# Substitutions in a nanobody designed against an antibiotic biosynthesis monooxygenase

The target was an antibiotic biosynthesis monooxygenase from the Terrabacteria group.

Target sequence: MYGLHGRIVATPGGGDALVALLLEGADGLADMESCRLYVISRDLKDPDAAWITEVWTDRAAHDASLKDERVREVIRRARPLIASMSDSMELVPVGGKGL

Starting nanobody, numbered sequentially: QVQLVESGGGLVQAGGSLRLSCAVSGRTVSDLSMGWFRQAPGKEREFVAGIRRSDGSTYVADSAKGRFTISRDNAKNSVYLQMDSLKPEDTALYYCAAAEFDLGFNGFSELFVDYWGQGTQVTVSS

The two are predicted to dock like this:
Amino acid sequence: MYGLHGRIVATPGGGDALVALLLEGADGLADMESCRLYVISRDLKDPDAAWITEVWTDRAAHDASLKDERVREVIRRARPLIASMSDSMELVPVGGKGL
Amino acid sequence: QVQLVESGGGLVQAGGSLRLSCAVSGRTVSDLSMGWFRQAPGKEREFVAGIRRSDGSTYVADSAKGRFTISRDNAKNSVYLQMDSLKPEDTALYYCAAAEFDLGFNGFSELFVDYWGQGTQVTVSS
């Protein structure tokens, strides 16, 4: 399995809008069997920051999702709300509850 | 205002090397997240390598890992892609790319690119 964990900081005051768009993107993944987990979290210490935790069957499945037009459209709409993005931690998920 | 001009492309035999350059004008190169994309005929443009604005850390796509190296020269306001052990499948139009905000490598999708160069052709013959 292939995992990603990263942080996106919205423009000031844009945290709620960013989270809404990220959740819309997650809804577009609902029928993708290759996406095993996709969790959007608010940062408790920064209302404009969100964390994204993802688990995919493999990296190729993740990369293919970025070509999905529903995903691309959400990214285009999110782009003006983003002030910064962290490096995503690339991970090898080995198991756990919810997978 | 921000302009990216690629150079260094050309024809090379398999196993050979090329060094691509990207001259940046209108901005200081270290104020941008910089990268290289490539597009082979009939294919979508794909990420090749990037260098992060904030700390200069680099990332190379799996297809080029161990063969390509990205670097930044602040004195010449330029970014380079050193391409070694070239293969025919590396044949593509190579684009320099830049983003305003601090961009992680997994987020260095073309959807987050603010500025593109015109591209330089790399052709690898067998």
């Amino acid at each position: 399995m292939y995992g990603l964990h990263g942080r996106i900081v919205a423009t000031p005051g844009g945290g709620d809008a960013l989270v809404a768009l990220l959740l819309e993107g997650a809804d577009g993944l609902a029928d993708m069997e290759s996406c095993r987990l996709y969790v959007i979290s608010r940062d408790l210490k920064d209302p404009d920051a969100a964390w994204i935790t993802e688990v995919w069957t493999d990296r190729a499945a993740h990369d293919a999702s970025l070509k999905d037009e529903r995903v691309r459209e959400v990214i285009r709409r999110a782009r003006p709300l983003i002030a910064s993005m962290s490096d995503s931690m690339e991970l090898v998920p080995v198991g756990g509850k919810g997978l | 205002q921000v302009q990216l001009v690629e150079s260094g492309g050309g024809l090379v035999q398999a196993g050979g090397s090329l060094r691509l350059s990207c001259a940046v004008s209108g901005r200081t190169v270290s104020d941008l997240s910089m990268g290289w994309f490539r597009q082979a005929p009939g294919k979508e443009r794909e990420f090749v390598a990037g260098i992060r604005r904030s700390d200069g850390s680099t990332y190379v796509a799996d297809s080029a890992k161990g063969r390509f190296t990205i670097s930044r020269d602040n004195a010449k306001n330029s970014v380079y892609l050193q391409m070694d052990s070239l293969k025919p499948e590396d044949t593509a139009l190579y684009y320099c790319a830049a983003a305003e905000f601090d961009l992680g490598f997994n987020g260095f999708s073309e959807l987050f690119v603010d500025y593109w160069g015109q591209g330089t052709q790399v052709t690898v013959s067998s």

All structures and outcomes were computed rather than measured, and real binding may differ.

## Candidate 1

After Phe105→Tyr and Leu111→Pro in the binder's CDR3 loop, the predicted hold on the target was about as tight as that of the starting design, which remained the current lead. The backbone of Phe105 had hydrogen-bonded to target Asp87, and Leu111 had rested against target Arg72 and Ile75. The candidate could not be placed reliably, leaving the tie unexplained.

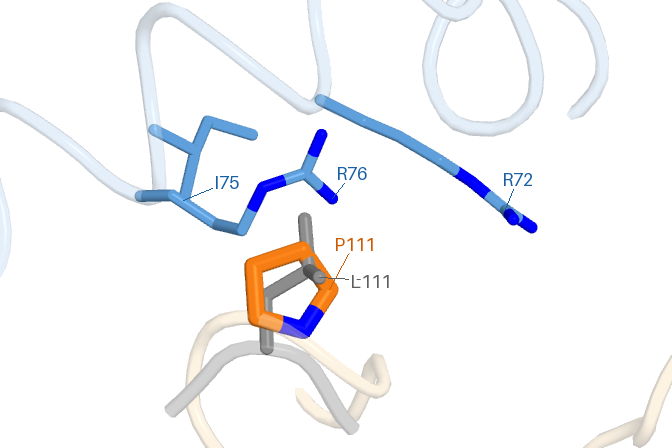
Leu111→Pro is shown near target Arg72, Ile75 and Arg76, with the old side chain gray, the new one orange and target residues blue. These views use one predicted model apiece and draw its polar contacts as dashes; only those that persist from model to model count as bonds in the text.

## Candidate 2

According to the model, Asn106→Gly likely had no effect on binding. Asn106 had packed against target Leu4, Ser88 and Glu90, whereas glycine only grazed Tyr2, Arg59, Asp63 and Glu90. The side chain appeared dispensable.

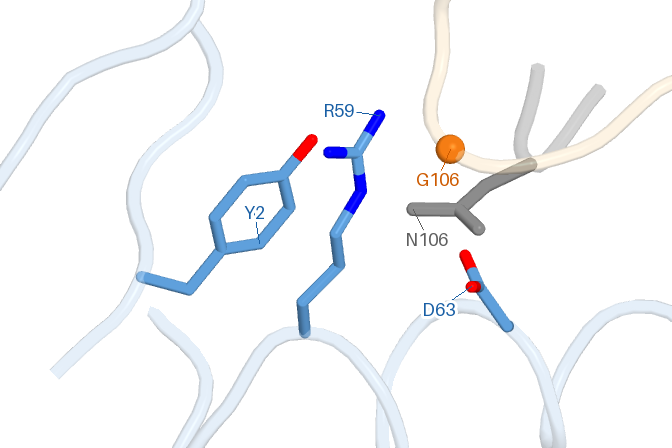
Asn106→Gly is shown near target Tyr2, Arg59 and Asp63, with the old binder overlaid on the new pose.

## Candidate 3

The Phe105→Arg variant was indistinguishable from the current lead in predicted binding. The backbone hydrogen bond to target Asp87 gave way to a salt bridge with Asp63 and packing against Arg59, while binder Phe101 reached target Ala83. The positive charge of Arg59 may have offset these gains.

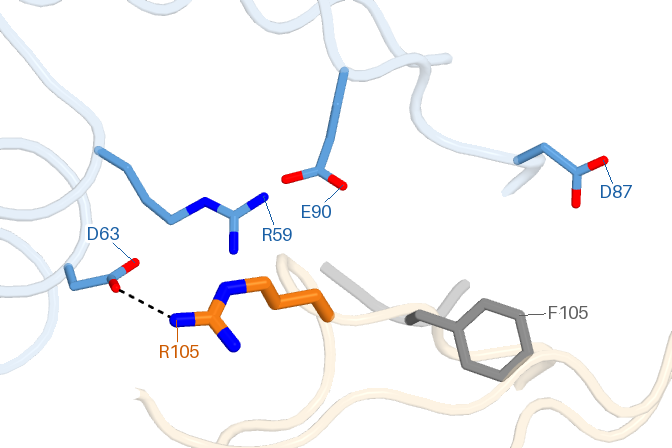
Phe105→Arg is shown with target Arg59, Asp63, Asp87 and Glu90.

## Candidate 4

With Phe101→Leu, the binder was expected to track the current lead closely. Leucine kept the contacts with target Arg79 and Ile82 and exchanged Met85 for Ala83, suggesting that this patch did not require an aromatic ring.

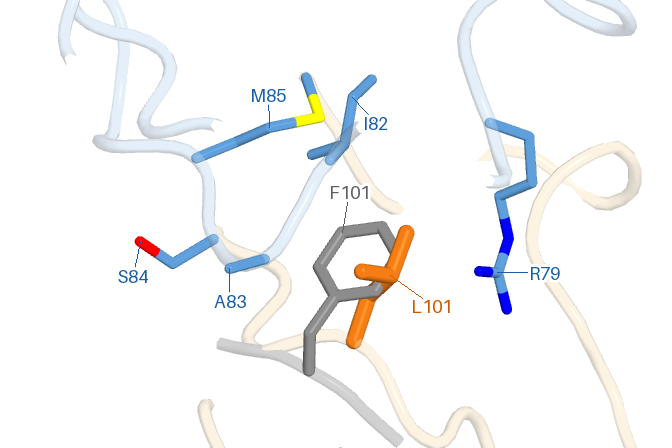
Phe101→Leu is shown with target Arg79, Ile82, Ala83 and Met85.

## Candidate 5

After Phe112→Gln, the modelled binder held the target more loosely than the current lead did. Phe112 had covered target Ile75, Arg79 and Met85. No dependable pose emerged for the candidate, but a polar amide plausibly suited this largely hydrophobic surface poorly.

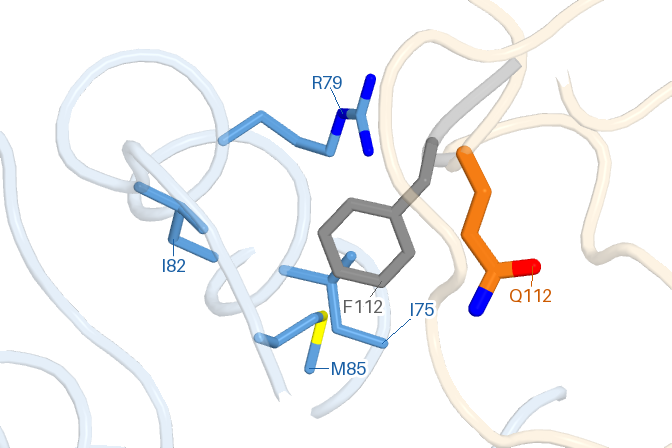
Phe112→Gln is shown with target Ile75, Arg79, Ile82 and Met85.

## Candidate 6

Together, Leu103→Met and Glu110→Asp likely enhanced binding, according to the model, and this candidate became the current lead. Residue 103 still only brushed target Met85, and the shorter aspartate preserved the salt bridge with target Arg72. These unchanged contacts did not explain the gain.

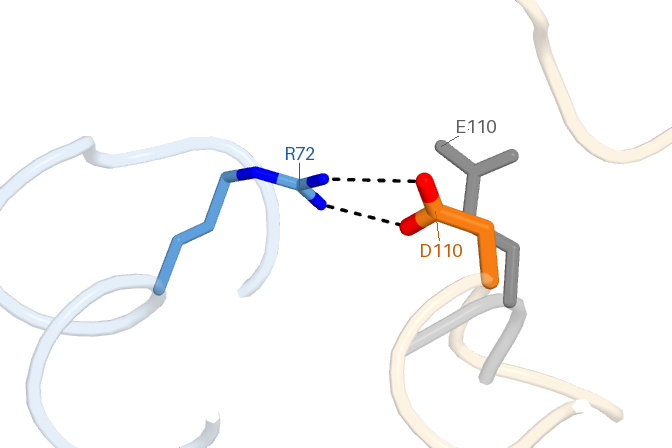
Glu110→Asp is shown with target Arg72.

## Candidate 7

The Met103→Leu reversion matched the current lead in computed binding and was not adopted. Methionine's marginal contact with target Met85 disappeared at no apparent cost, which pointed to Asp110 as the likelier source of the preceding gain.

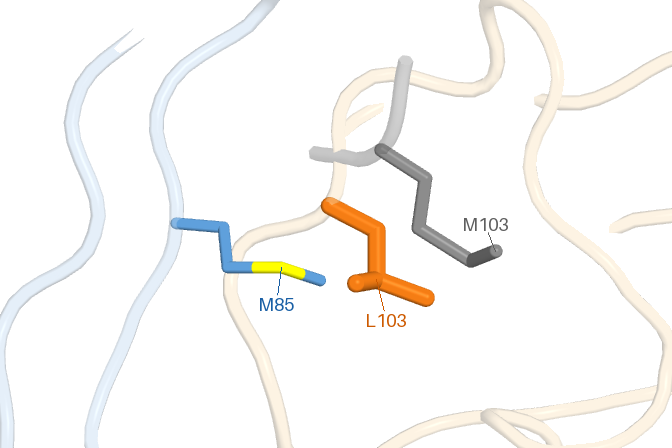
Met103→Leu is shown with target Met85.

## Candidate 8

With Asp102→Arg and Leu111→Phe, the binder was predicted to underperform the current lead by a wide margin. Asp102 had lain near the like-charged target Asp87, and Leu111 against target Arg72, Ile75 and Arg76. Charge reversal might have relieved repulsion, while the larger ring might have crowded the helix, but the pose was too uncertain to test either idea or apportion the loss.

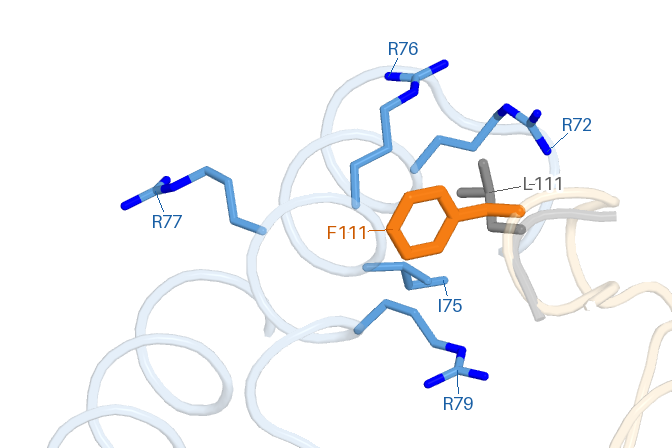
Leu111→Phe is overlaid on the earlier design's pose, near target Arg72, Ile75, Arg76 and Arg79.

## Candidate 9

After Gly104→Ile and Phe112→Leu, the binder was predicted to grip more tightly than the current lead, which it replaced. Glycine had made no persistent contact, whereas Ile104 packed against target Ser88, Met89 and Glu90. Leu112 retained target Ile75 and Met85 but gave up Arg79 and Ile82, and binder Asn106 gained a hydrogen bond to target Tyr2. The added packing at 104 was a plausible benefit, although neither substitution was tested alone.

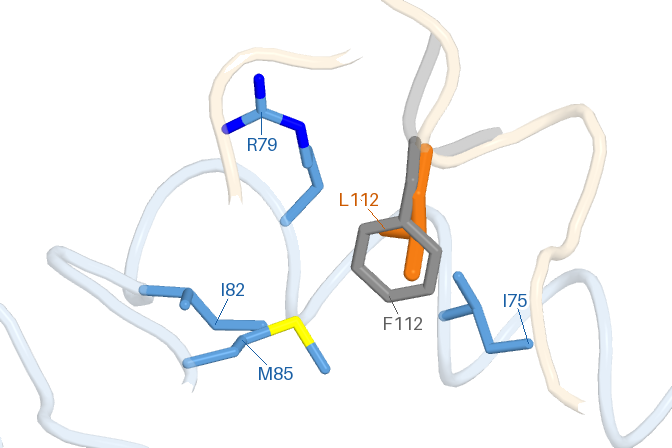
Phe112→Leu is shown with target Ile75, Arg79, Ile82 and Met85.

## Candidate 10

The model indicated that Asn106→Ala likely left binding unchanged. Asn106 had hydrogen-bonded to target Tyr2 and Glu90, while alanine simply packed against Arg59. Those bonds may have offered little advantage over bonds to water.

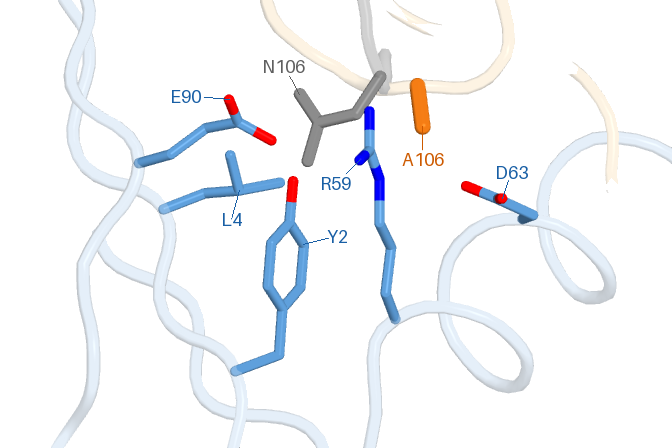
Asn106→Ala is shown with target Tyr2, Leu4, Arg59 and Glu90.

## Candidate 11

A variant combining Glu100→Arg, Phe105→Arg and Asn106→Ala could not be distinguished from the current lead in predicted binding. Positions 100 and 105 had lacked stable contacts. In a shifted pose, Arg100 approached the like-charged target Arg79, Arg105 grazed target Ser88, and Ala106 traded its predecessor's hydrogen bonds for a light touch on target Leu66. Possibly in compensation, binder Asp102 formed a backbone hydrogen bond with target Met85, and binder Leu112 reached Arg79.

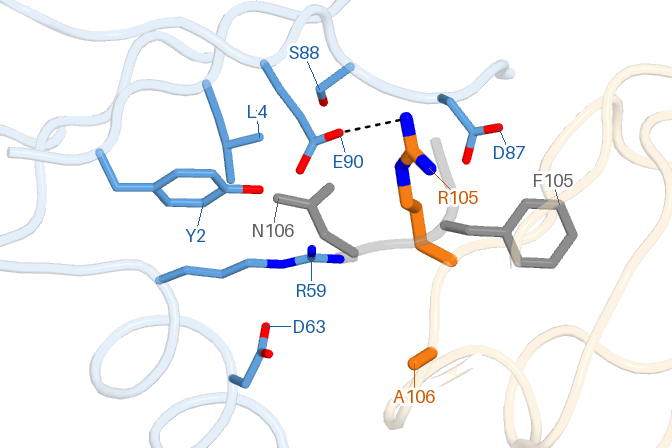
Phe105→Arg and Asn106→Ala are shown with target Tyr2, Arg59, Asp63, Ser88 and Glu90.

## Candidate 12

With Ser109→Phe and Leu111→Gln, the binder was expected to fall far short of the current lead. Serine had skimmed target Leu66, Arg72 and Ile75, but phenylalanine skimmed only Leu66. Gln111 kept leucine's contacts with target Arg72 and Ile75 and added a hydrogen bond to the Arg72 backbone.

Elsewhere, binder Arg52 exchanged a hydrogen bond to the target Ser88 backbone for a salt bridge with Asp87, binder Phe108 met target Asp63 and Leu66, and binder Asn106 lost its bond to target Tyr2. An ill-fitting ring or a polar group against Ile75 could each have been responsible.

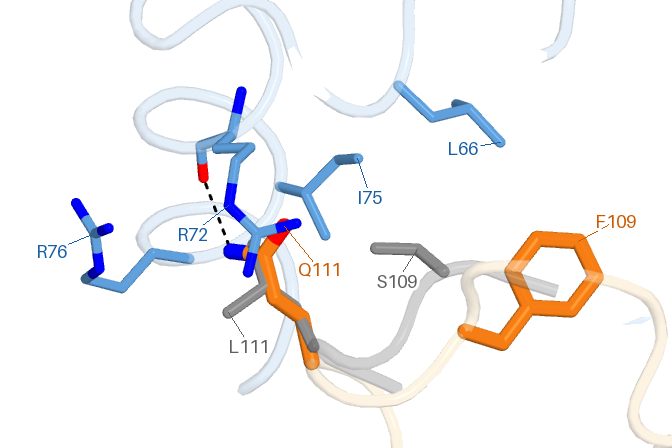
Leu111→Gln and Ser109→Phe are shown with target Leu66, Arg72, Ile75 and Arg76.

## Candidate 13

After Met103→Leu, Phe105→Arg and Val113→Phe, the modelled binder held on more tightly than the current lead, and all three were carried forward. Leu103 packed against target Met85, which methionine had only brushed. Unlike the disengaged Phe105, Arg105 formed a salt bridge with target Asp63 and packed against Glu90 and the like-charged Arg59. Residue 113 made no lasting contact before or after.

Binder Phe101 also gained target Ala83, and binder Asn106 lost its bond to target Tyr2. The substitutions at 103 and 105 had each been neutral in earlier backgrounds, so no single one could be credited.

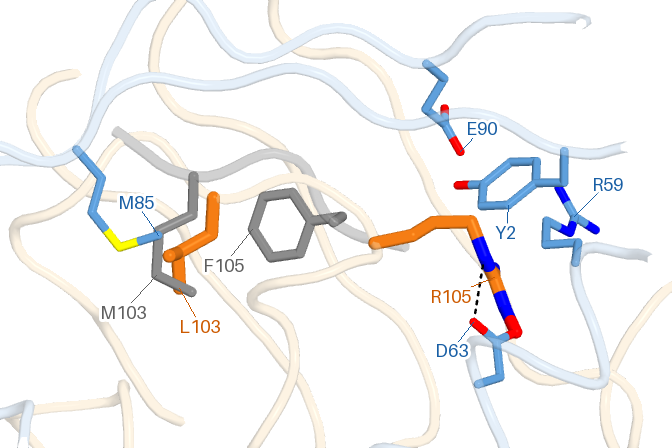
Phe105→Arg and Met103→Leu are shown with target Arg59, Asp63, Met85 and Glu90.

## Candidate 14

In the model, Asn106→Ala likely made no difference to binding. Packing against target Leu4 and His62 was replaced by a faint contact with Leu66, again suggesting that this side chain contributed little.

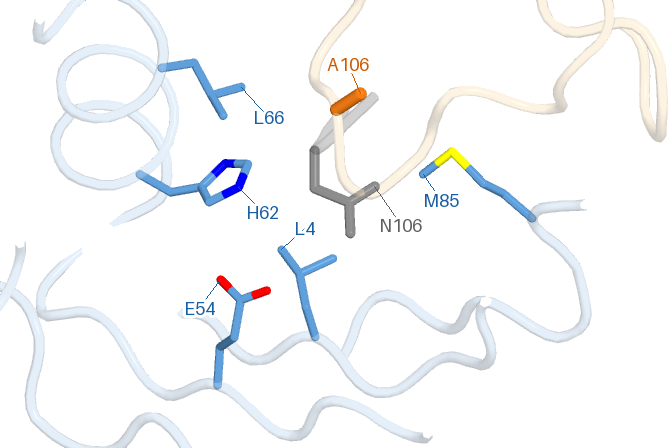
Asn106→Ala is shown with target Leu4, His62 and Leu66.

## Candidate 15

The Ser109→Ile variant was far superior to the current lead in predicted binding and took its place. Where serine had only skimmed target Leu66, Arg72 and Ile75, isoleucine packed against Leu66 and Ile75. Covering these hydrophobic residues probably outweighed the loss of binder Arg52's hydrogen bond to the target Ser88 backbone. The branched aliphatic chain apparently fitted where the ring in candidate 12 had made little contact.

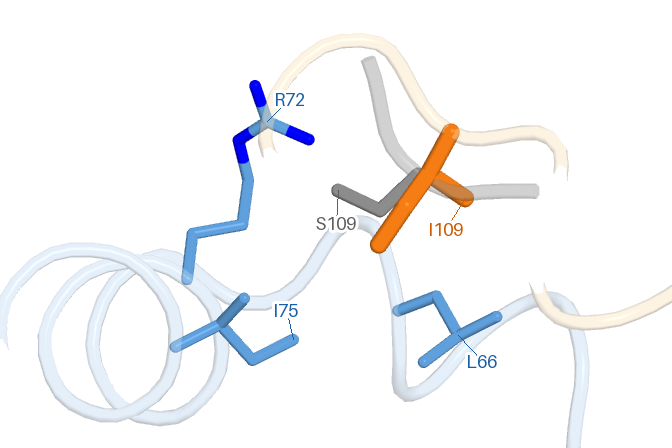
Ser109→Ile is shown with target Leu66, Arg72 and Ile75.

## Candidate 16

With Phe101→Tyr and Arg105→Asp, the binder was predicted to perform far below the current lead. Tyr101 kept most of phenylalanine's packing, apart from target Ser84, and hydrogen-bonded to target Arg79 and the Ile82 backbone. Binder Leu111 also gained a backbone hydrogen bond to Arg79.

Arg105 had formed salt bridges with target Asp63 and Glu90 and a hydrogen bond with Tyr2. Asp105 instead paired with target Arg59 and sat near the like-charged Glu90, while binder framework residue Asp62 lost its own salt bridge to Arg59. Disruption of this charge network was a plausible cause, although a cost from Tyr101 could not be excluded.

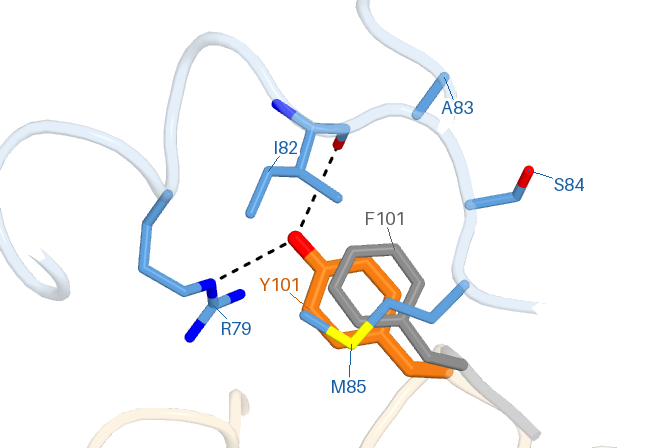
Phe101→Tyr is shown with target Arg79, Ile82, Ser84 and Met85.

## Final design

Candidate 15 was the best overall, with a confidently modelled interface and far better predicted binding than the starting design. It carried Gly104→Ile, Phe105→Arg, Ser109→Ile, Glu110→Asp, Phe112→Leu and Val113→Phe.

Final sequence: QVQLVESGGGLVQAGGSLRLSCAVSGRTVSDLSMGWFRQAPGKEREFVAGIRRSDGSTYVADSAKGRFTISRDNAKNSVYLQMDSLKPEDTALYYCAAAEFDLIRNGFIDLLFDYWGQGTQVTVSS

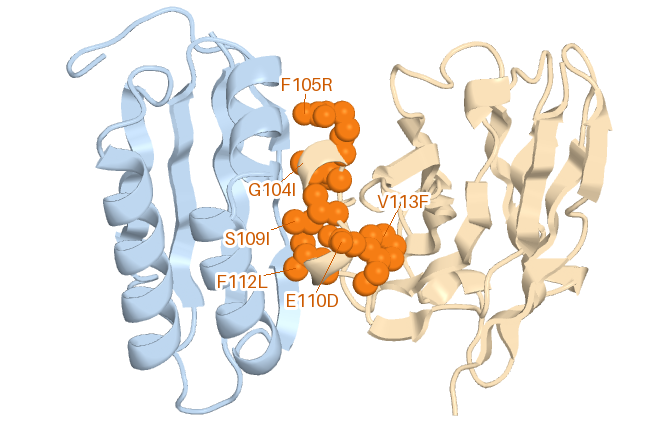
The final complex is shown with the target pale blue, the binder pale orange and side chains differing from the start as orange spheres.

## What the predictions favored

The predictions favored hydrophobic CDR3 side chains on the target's helices and adjoining strand. Isoleucine at binder position 109, against target Leu66 and Ile75, gave the clearest single gain. The remaining hydrophobic packing came mainly from Leu111 against target Arg72 and Ile75, Ile104 against Ser88 and Met89, and Phe101 against Arg79, Ile82 and Met85. Leucine also served at 101, and position 112 accepted phenylalanine or leucine.

Complementary charges completed the modelled interface. Binder Asp110, Asp114 and Asp62 paired with target Arg72, Arg79 and Arg59, respectively, and binder Arg105 with target Asp63 and Glu90. Positions 103 and 106 tolerated the substitutions tried.

The predictions disfavored glutamine at 112, as well as the pairs Arg102 with Phe111, Phe109 with Gln111, and Tyr101 with Asp105, whose individual effects remained unresolved. Extra hydrogen bonds did not reliably improve predicted binding.